Client: Which surface of the target, a plasmid stabilization protein from Nostocales, does this 66-residue minibinder cover?

The target sequence is: MMTLVLASSFKRAFKRLVRRQPELQERIEERLTLLASDPFDPLLQTHKLKGKLSGAWACSVDYDCRIVFNFVQNPESDQEEILLIDIGSHDEVY

The starting binder is: MLHMTDAELIAHVQELGRRYGSITRRGDDYVFRPDPPLSGAELAQFAEMVVAFLYSDDPEEFLRNQ

Modelled complex:
Amino acid sequence: MMTLVLASSFKRAFKRLVRRQPELQERIEERLTLLASDPFDPLLQTHKLKGKLSGAWACSVDYDCRIVFNFVQNPESDQEEILLIDIGSHDEVY
Amino acid sequence: MLHMTDAELIAHVQELGRRYGSITRRGDDYVFRPDPPLSGAELAQFAEMVVAFLYSDDPEEFLRNQ
Repeated sequence: MMTLVLASSFKRAFKRLVRRQPELQERIEERLTLLASDPFDPLLQTHKLKGKLSGAWACSVDYDCRIVFNFVQNPESDQEEILLIDIGSHDEVY
Repeated sequence: MLHMTDAELIAHVQELGRRYGSITRRGDDYVFRPDPPLSGAELAQFAEMVVAFLYSDDPEEFLRNQ
């Protein structure tokens, strides 16, 4: 299972998103559960991003909502961690 | 969680942290480590802890009380 690292940008984006779409909270919890368990679970539809976000990854929350994250190495061990960078609509995160 | 005050959110995160994992600061980031090793419903509780933290207005308060 995976350590989740929250960038401050992710927290700000989360608060903005759920203020306007409070119904997404439960779906976001489910996605974070899956990310901690297996970031490549088919339900996440995890994929690499291209263009200006090249090197980062995204997974689906719903049709127009995704989480942007990266895999980072823990500086003190061999374990990879998930760095949560951003969340929102296609236009907000791309 | 939309109806929770910040004090209620802090208490909720602290309760879940005692059972399911830790929150530490790494620079400007917040590190949520599952502990002990978790499965299924326990990971769902861990994710609930992360979401409760995400709603809070004063994230540093959670760190001071661990």

Consultant: It covers the target's first strand and the neighbouring helices. The binder's second strand pairs with the backbone of target Leu4 and Leu6. Its second helix lies across a hydrophobic patch that includes target Leu6, Phe10, Phe14 and Leu32, bordered by Lys11, Lys15 and Glu29. All structures and binding outcomes here are computational estimates, not measurements.

Client: In round one, what happens when binder Val51 and Leu54 both change to Glu?

Consultant: The modelled interaction gets much weaker, and the binder has no reliable placement. In the starting helix, Val51 rests against target Gln25 and Glu29, and Leu54 against Leu6, Phe10, Lys11 and Phe14. Burying a charge, or placing one beside target Glu29, probably costs too much.

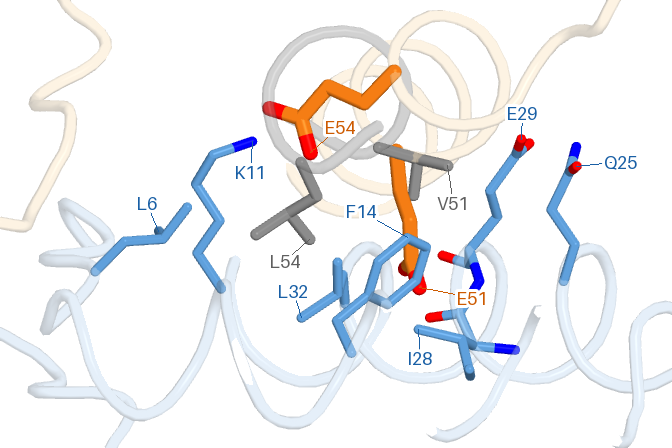
Val51 to Glu and Leu54 to Glu are overlaid on the earlier pose near target Leu6, Phe14 and Glu29, with old side chains gray, new ones orange and target residues blue. Only one of the repeated predictions is pictured each time, with dashes for its possible hydrogen bonds; the text follows the consensus of the predictions, so the two can differ.

Client: What about Ala47 to Met with Phe53 to Asn?

Consultant: That is predicted to be very harmful, again leaving the placement uncertain. On the same helix, Ala47 meets target Leu32 and Thr33, while Phe53 covers target Leu6. Methionine may crowd its site, or asparagine may sacrifice hydrophobic contact.

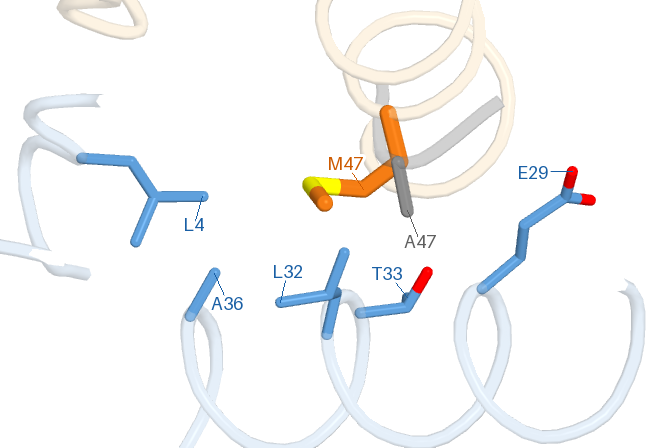
Ala47 to Met is shown near target Leu32, Thr33 and Ala36.

Client: And Pro37 to Gly?

Consultant: It is predicted to be harmless, with no real gain, so the starting design stays. Either residue in this binder loop only grazes target Met1, though binder Leu43 now reaches target Ala36.

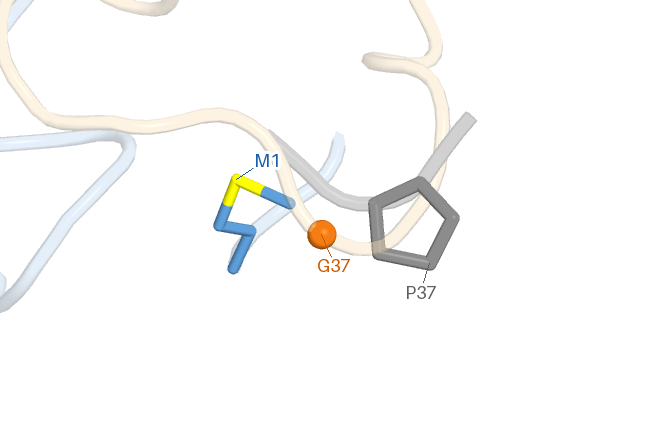
Pro37 to Gly is shown beside target Met1.

Client: Suppose Pro37 to Gly comes with Asp57 to Asn.

Consultant: The modelled interaction gets stronger, and both changes enter the best design so far. In the loop after the binder's second helix, a salt bridge to target Lys15 becomes a hydrogen bond. Binder Leu43 also gains target Thr33 and Ala36. Since glycine alone makes little difference, Asn57 or the combination seems responsible.

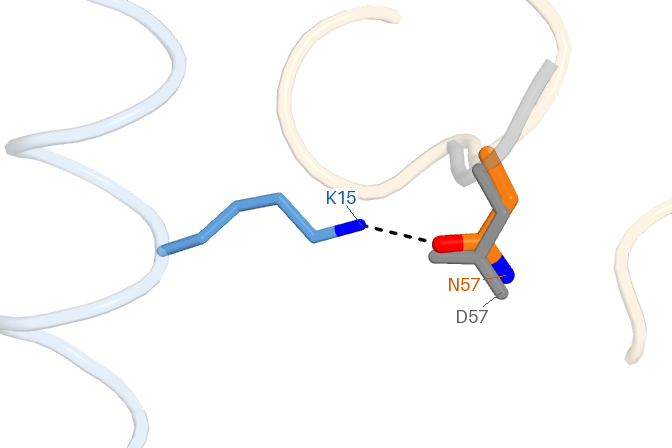
Asp57 to Asn is shown beside target Lys15.

Client: From that design, what does Phe46 to Met do?

Consultant: It makes the modelled interaction far weaker. Phe46 reaches from the second helix to target Leu4, whereas methionine finds no lasting contact. Binder Tyr55 also loses its backbone hydrogen bond to target Lys15. The rigid ring probably fills this space better than a flexible chain.

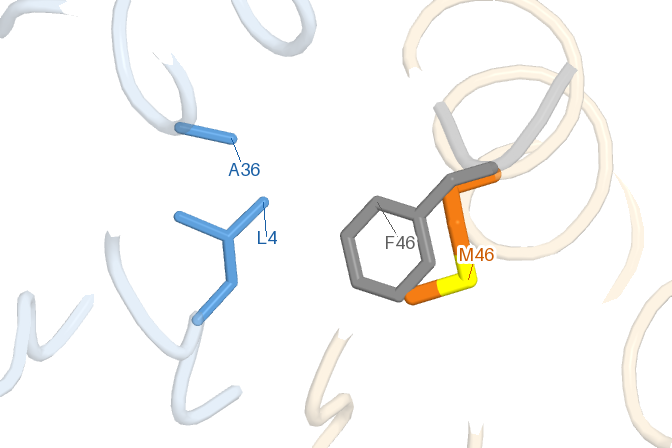
Phe46 to Met is shown with target Leu4 and Ala36.

Client: How does Phe32 to Trp fare in round six?

Consultant: This change is predicted to be very harmful. The strand residue keeps its backbone hydrogen bond to target Leu4 and its contact with Leu6, but stops nestling against Leu4. Binder Leu38 also leaves target Met1, suggesting that the larger ring disturbs the fit nearby.

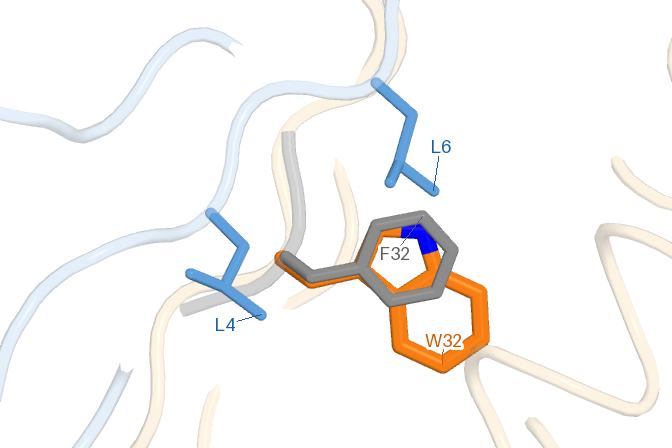
Phe32 to Trp is shown with target Leu4 and Leu6.

Client: And Pro34 to Leu, on the same strand?

Consultant: A much weaker modelled interaction results. Proline touches target Met1 and Met2, while leucine keeps only Met1. Despite some new contacts elsewhere, binder Leu38 loses target Met1, and binder Leu43 loses target Thr33 and Ala36. Proline's rigidity may organize this corner.

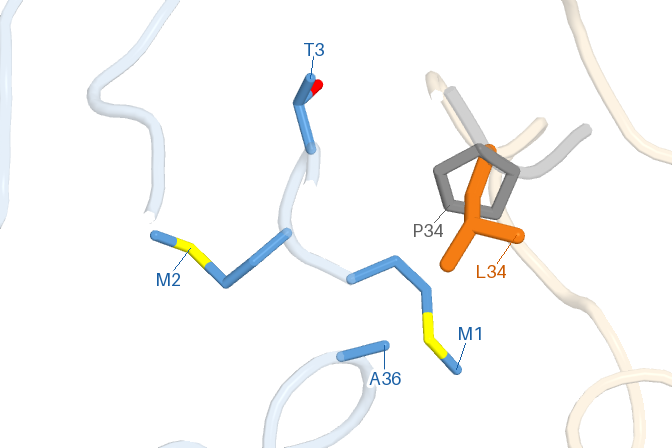
Pro34 to Leu is shown near target Met1, Met2 and Thr3.

Client: What comes of Leu43 to Tyr?

Consultant: It is predicted to be strongly harmful. This helix leucine sits among target Met1, Thr33, Ala36 and Ser37. Tyrosine gives up Ser37 and hydrogen-bonds to the backbone of target Met2, but binder Arg33, Leu38 and Phe46 lose target Glu81, Met1 and Leu4, respectively. Its bulk probably displaces its neighbours.

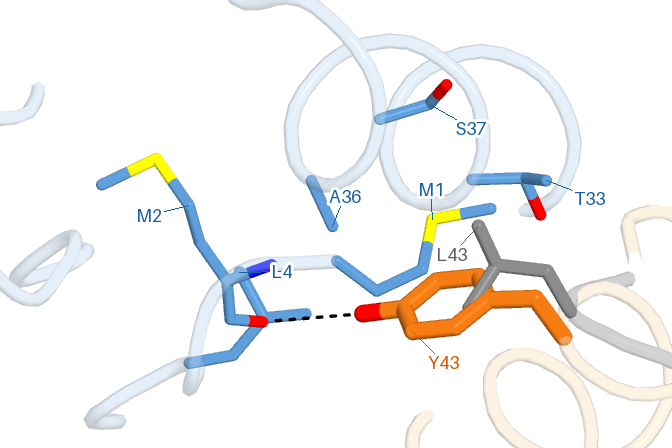
Leu43 to Tyr is shown among target Met1, Met2, Thr33 and Ala36.

Client: How about Glu48 to Thr with Leu54 to Phe?

Consultant: The modelled interaction weakens sharply. Thr48 removes a like charge beside target Glu29 but hardly reaches it. Phe54 still meets target Leu6, Phe10 and Phe14, yet loses Lys11, backbone hydrogen bond included. Binder Phe46 also leaves target Leu4. The ring may be too large, though neither change is isolated.

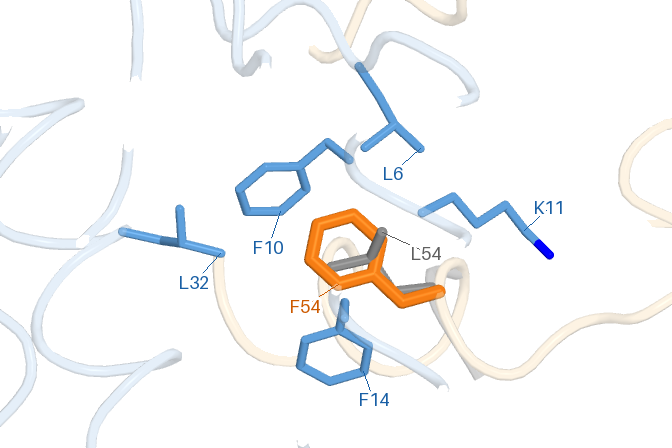
Leu54 to Phe is shown among target Leu6, Phe10, Lys11 and Phe14.

Client: Round ten pairs Glu48 to Arg with Tyr55 to Leu. What follows?

Consultant: The modelled interaction is about the same, so neither is kept. Arg48 touches target Glu29 without the like charge. At the helix's end, Leu55 retains target Phe14 but gives up tyrosine's contacts with Val18 and Gln25. A gain and a loss may cancel.

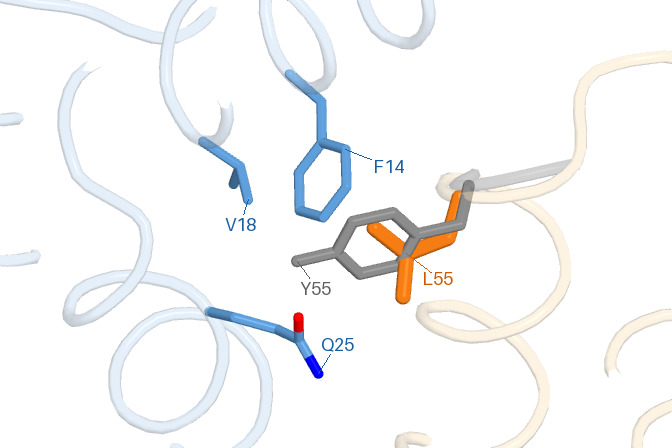
Tyr55 to Leu is shown with target Phe14, Val18 and Gln25.

Client: What about Phe32 to Ala with Asn57 to Asp?

Consultant: Together they are predicted to be helpful, giving a new best design so far. Ala32 keeps the backbone bond to target Leu4 while shedding the ring's contacts, and binder Tyr30 now leans on target Leu6. Asp57 restores the salt bridge to target Lys15, although binder Arg33 loses its bridge to target Glu81. Relief of crowding at position 32 would fit the tryptophan result, but neither change can take sole credit.

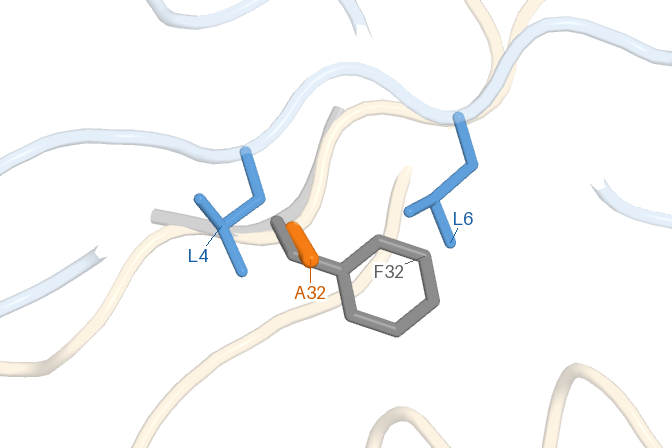
Phe32 to Ala is shown with target Leu4 and Leu6.

Client: On that background, what of Asp29 to Leu with Leu38 to Tyr?

Consultant: The modelled interaction gets far weaker. On the strand, Leu29 keeps target Val5 and adds Ala7 and Leu83. In the loop, Tyr38 touches target Met1 as leucine does. These contacts do not explain the drop.

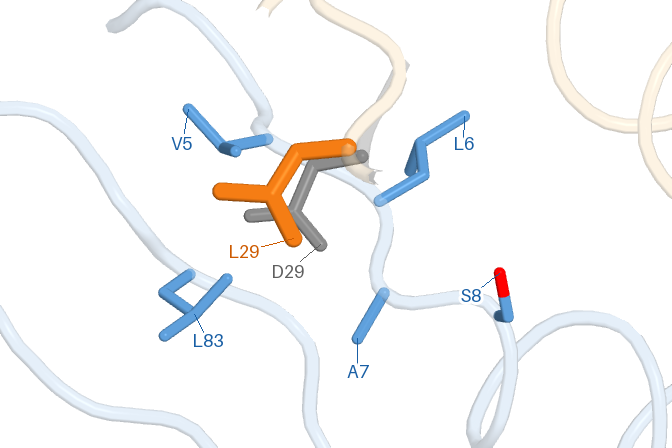
Asp29 to Leu is shown near target Val5, Ala7 and Leu83.

Client: And Ser56 to Val?

Consultant: Valine is predicted to be helpful and joins the best design so far. This loop position keeps its backbone hydrogen bond to target Lys11 and loses the one to Lys15, while binder Leu2 gains target Arg19. The branched side chain may steady the loop, but the contacts give no clear reason.

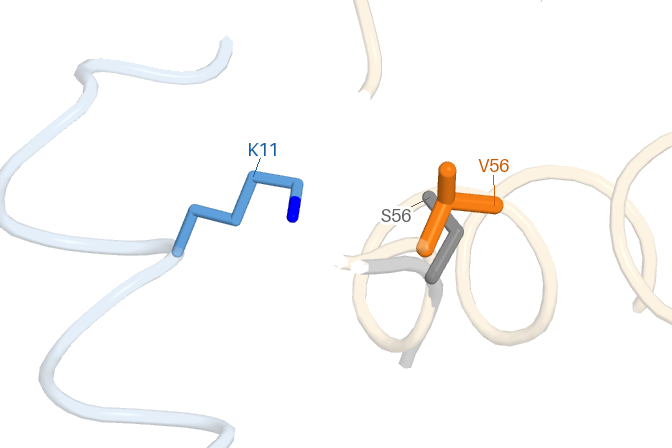
Ser56 to Val is shown beside target Lys11.

Client: What happens with Glu48 to Leu and Phe53 to Ile?

Consultant: The pair is predicted to be harmful. Leu48 only brushes target Glu29. Ile53 makes a backbone hydrogen bond to target Lys11 but lacks the ring's packing against Leu6 and Lys11. That loss may matter, even though binder Val50 and Leu54 pick up target Leu32 and Leu6, respectively.

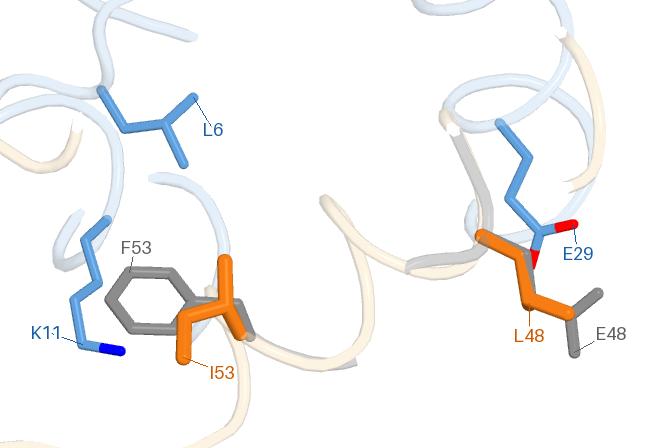
Glu48 to Leu and Phe53 to Ile are shown with target Leu6, Lys11 and Glu29.

Client: How about Arg26 to Met with Tyr55 to Phe?

Consultant: They are predicted to be harmless, but are not carried forward. On the first strand, Met26 loses arginine's contact with target Pro75 and salt bridge to Glu81. Phe55 preserves the ring's contacts without the hydrogen bond to target Gln25. Those polar links appear dispensable here.

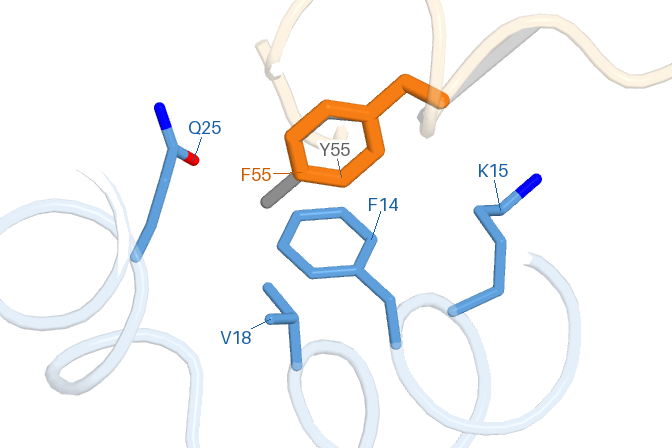
Tyr55 to Phe is shown with target Phe14, Lys15, Val18 and Gln25.

Client: And Leu54 to Ala with Asp57 to Glu?

Consultant: The modelled interaction holds roughly steady, so the best design so far stands. Ala54 keeps target Phe14 and the backbone bond to Lys11, but no longer reaches Phe10. Glu57 keeps the salt bridge to target Lys15 and also lies against it, possibly compensating.

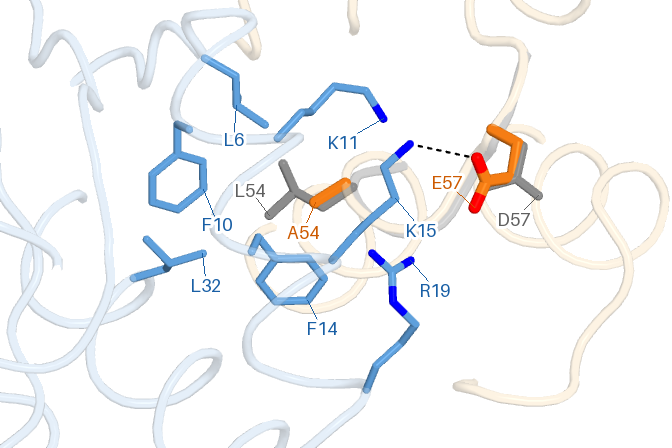
Leu54 to Ala and Asp57 to Glu are shown near target Phe10, Lys11, Phe14 and Lys15.

Client: Which design is best overall?

Consultant: The one from round thirteen, whose predicted binding is far stronger than the start's. It carries Phe32 to Ala, Pro37 to Gly and Ser56 to Val, with Asp57 as at the start.

Its sequence is: MLHMTDAELIAHVQELGRRYGSITRRGDDYVARPDPGLSGAELAQFAEMVVAFLYVDDPEEFLRNQ

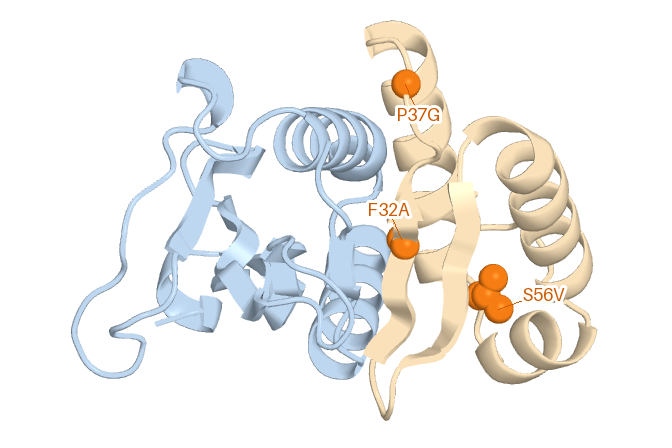
The whole final complex shows the target in pale blue and the binder in pale orange, with side chains that differ from the start as orange spheres.

Client: So what does this target want from a binder?

Consultant: The predictions favor backbone pairing from binder positions 30 and 32 to target Leu6 and Leu4, with alanine sufficient at 32. Around the target's first residues, they favor binder Pro34, a medium-sized aliphatic Leu43 and an aromatic Phe46, each supported by a single change.

Along the binder's helix, paired changes more tentatively favor a small residue at 47, a nonpolar one at 51, a ring at 53, and leucine or alanine at 54. Position 55 accepts several hydrophobic side chains against target Phe14. The following loop does best with Val56 and an acidic or amide partner for target Lys15 at 57.

The predictions argue against extra bulk at binder positions 32 and 43, probably also at 54, and against acidic residues together at 51 and 54. Extra contacts alone do not ensure stronger modelled binding.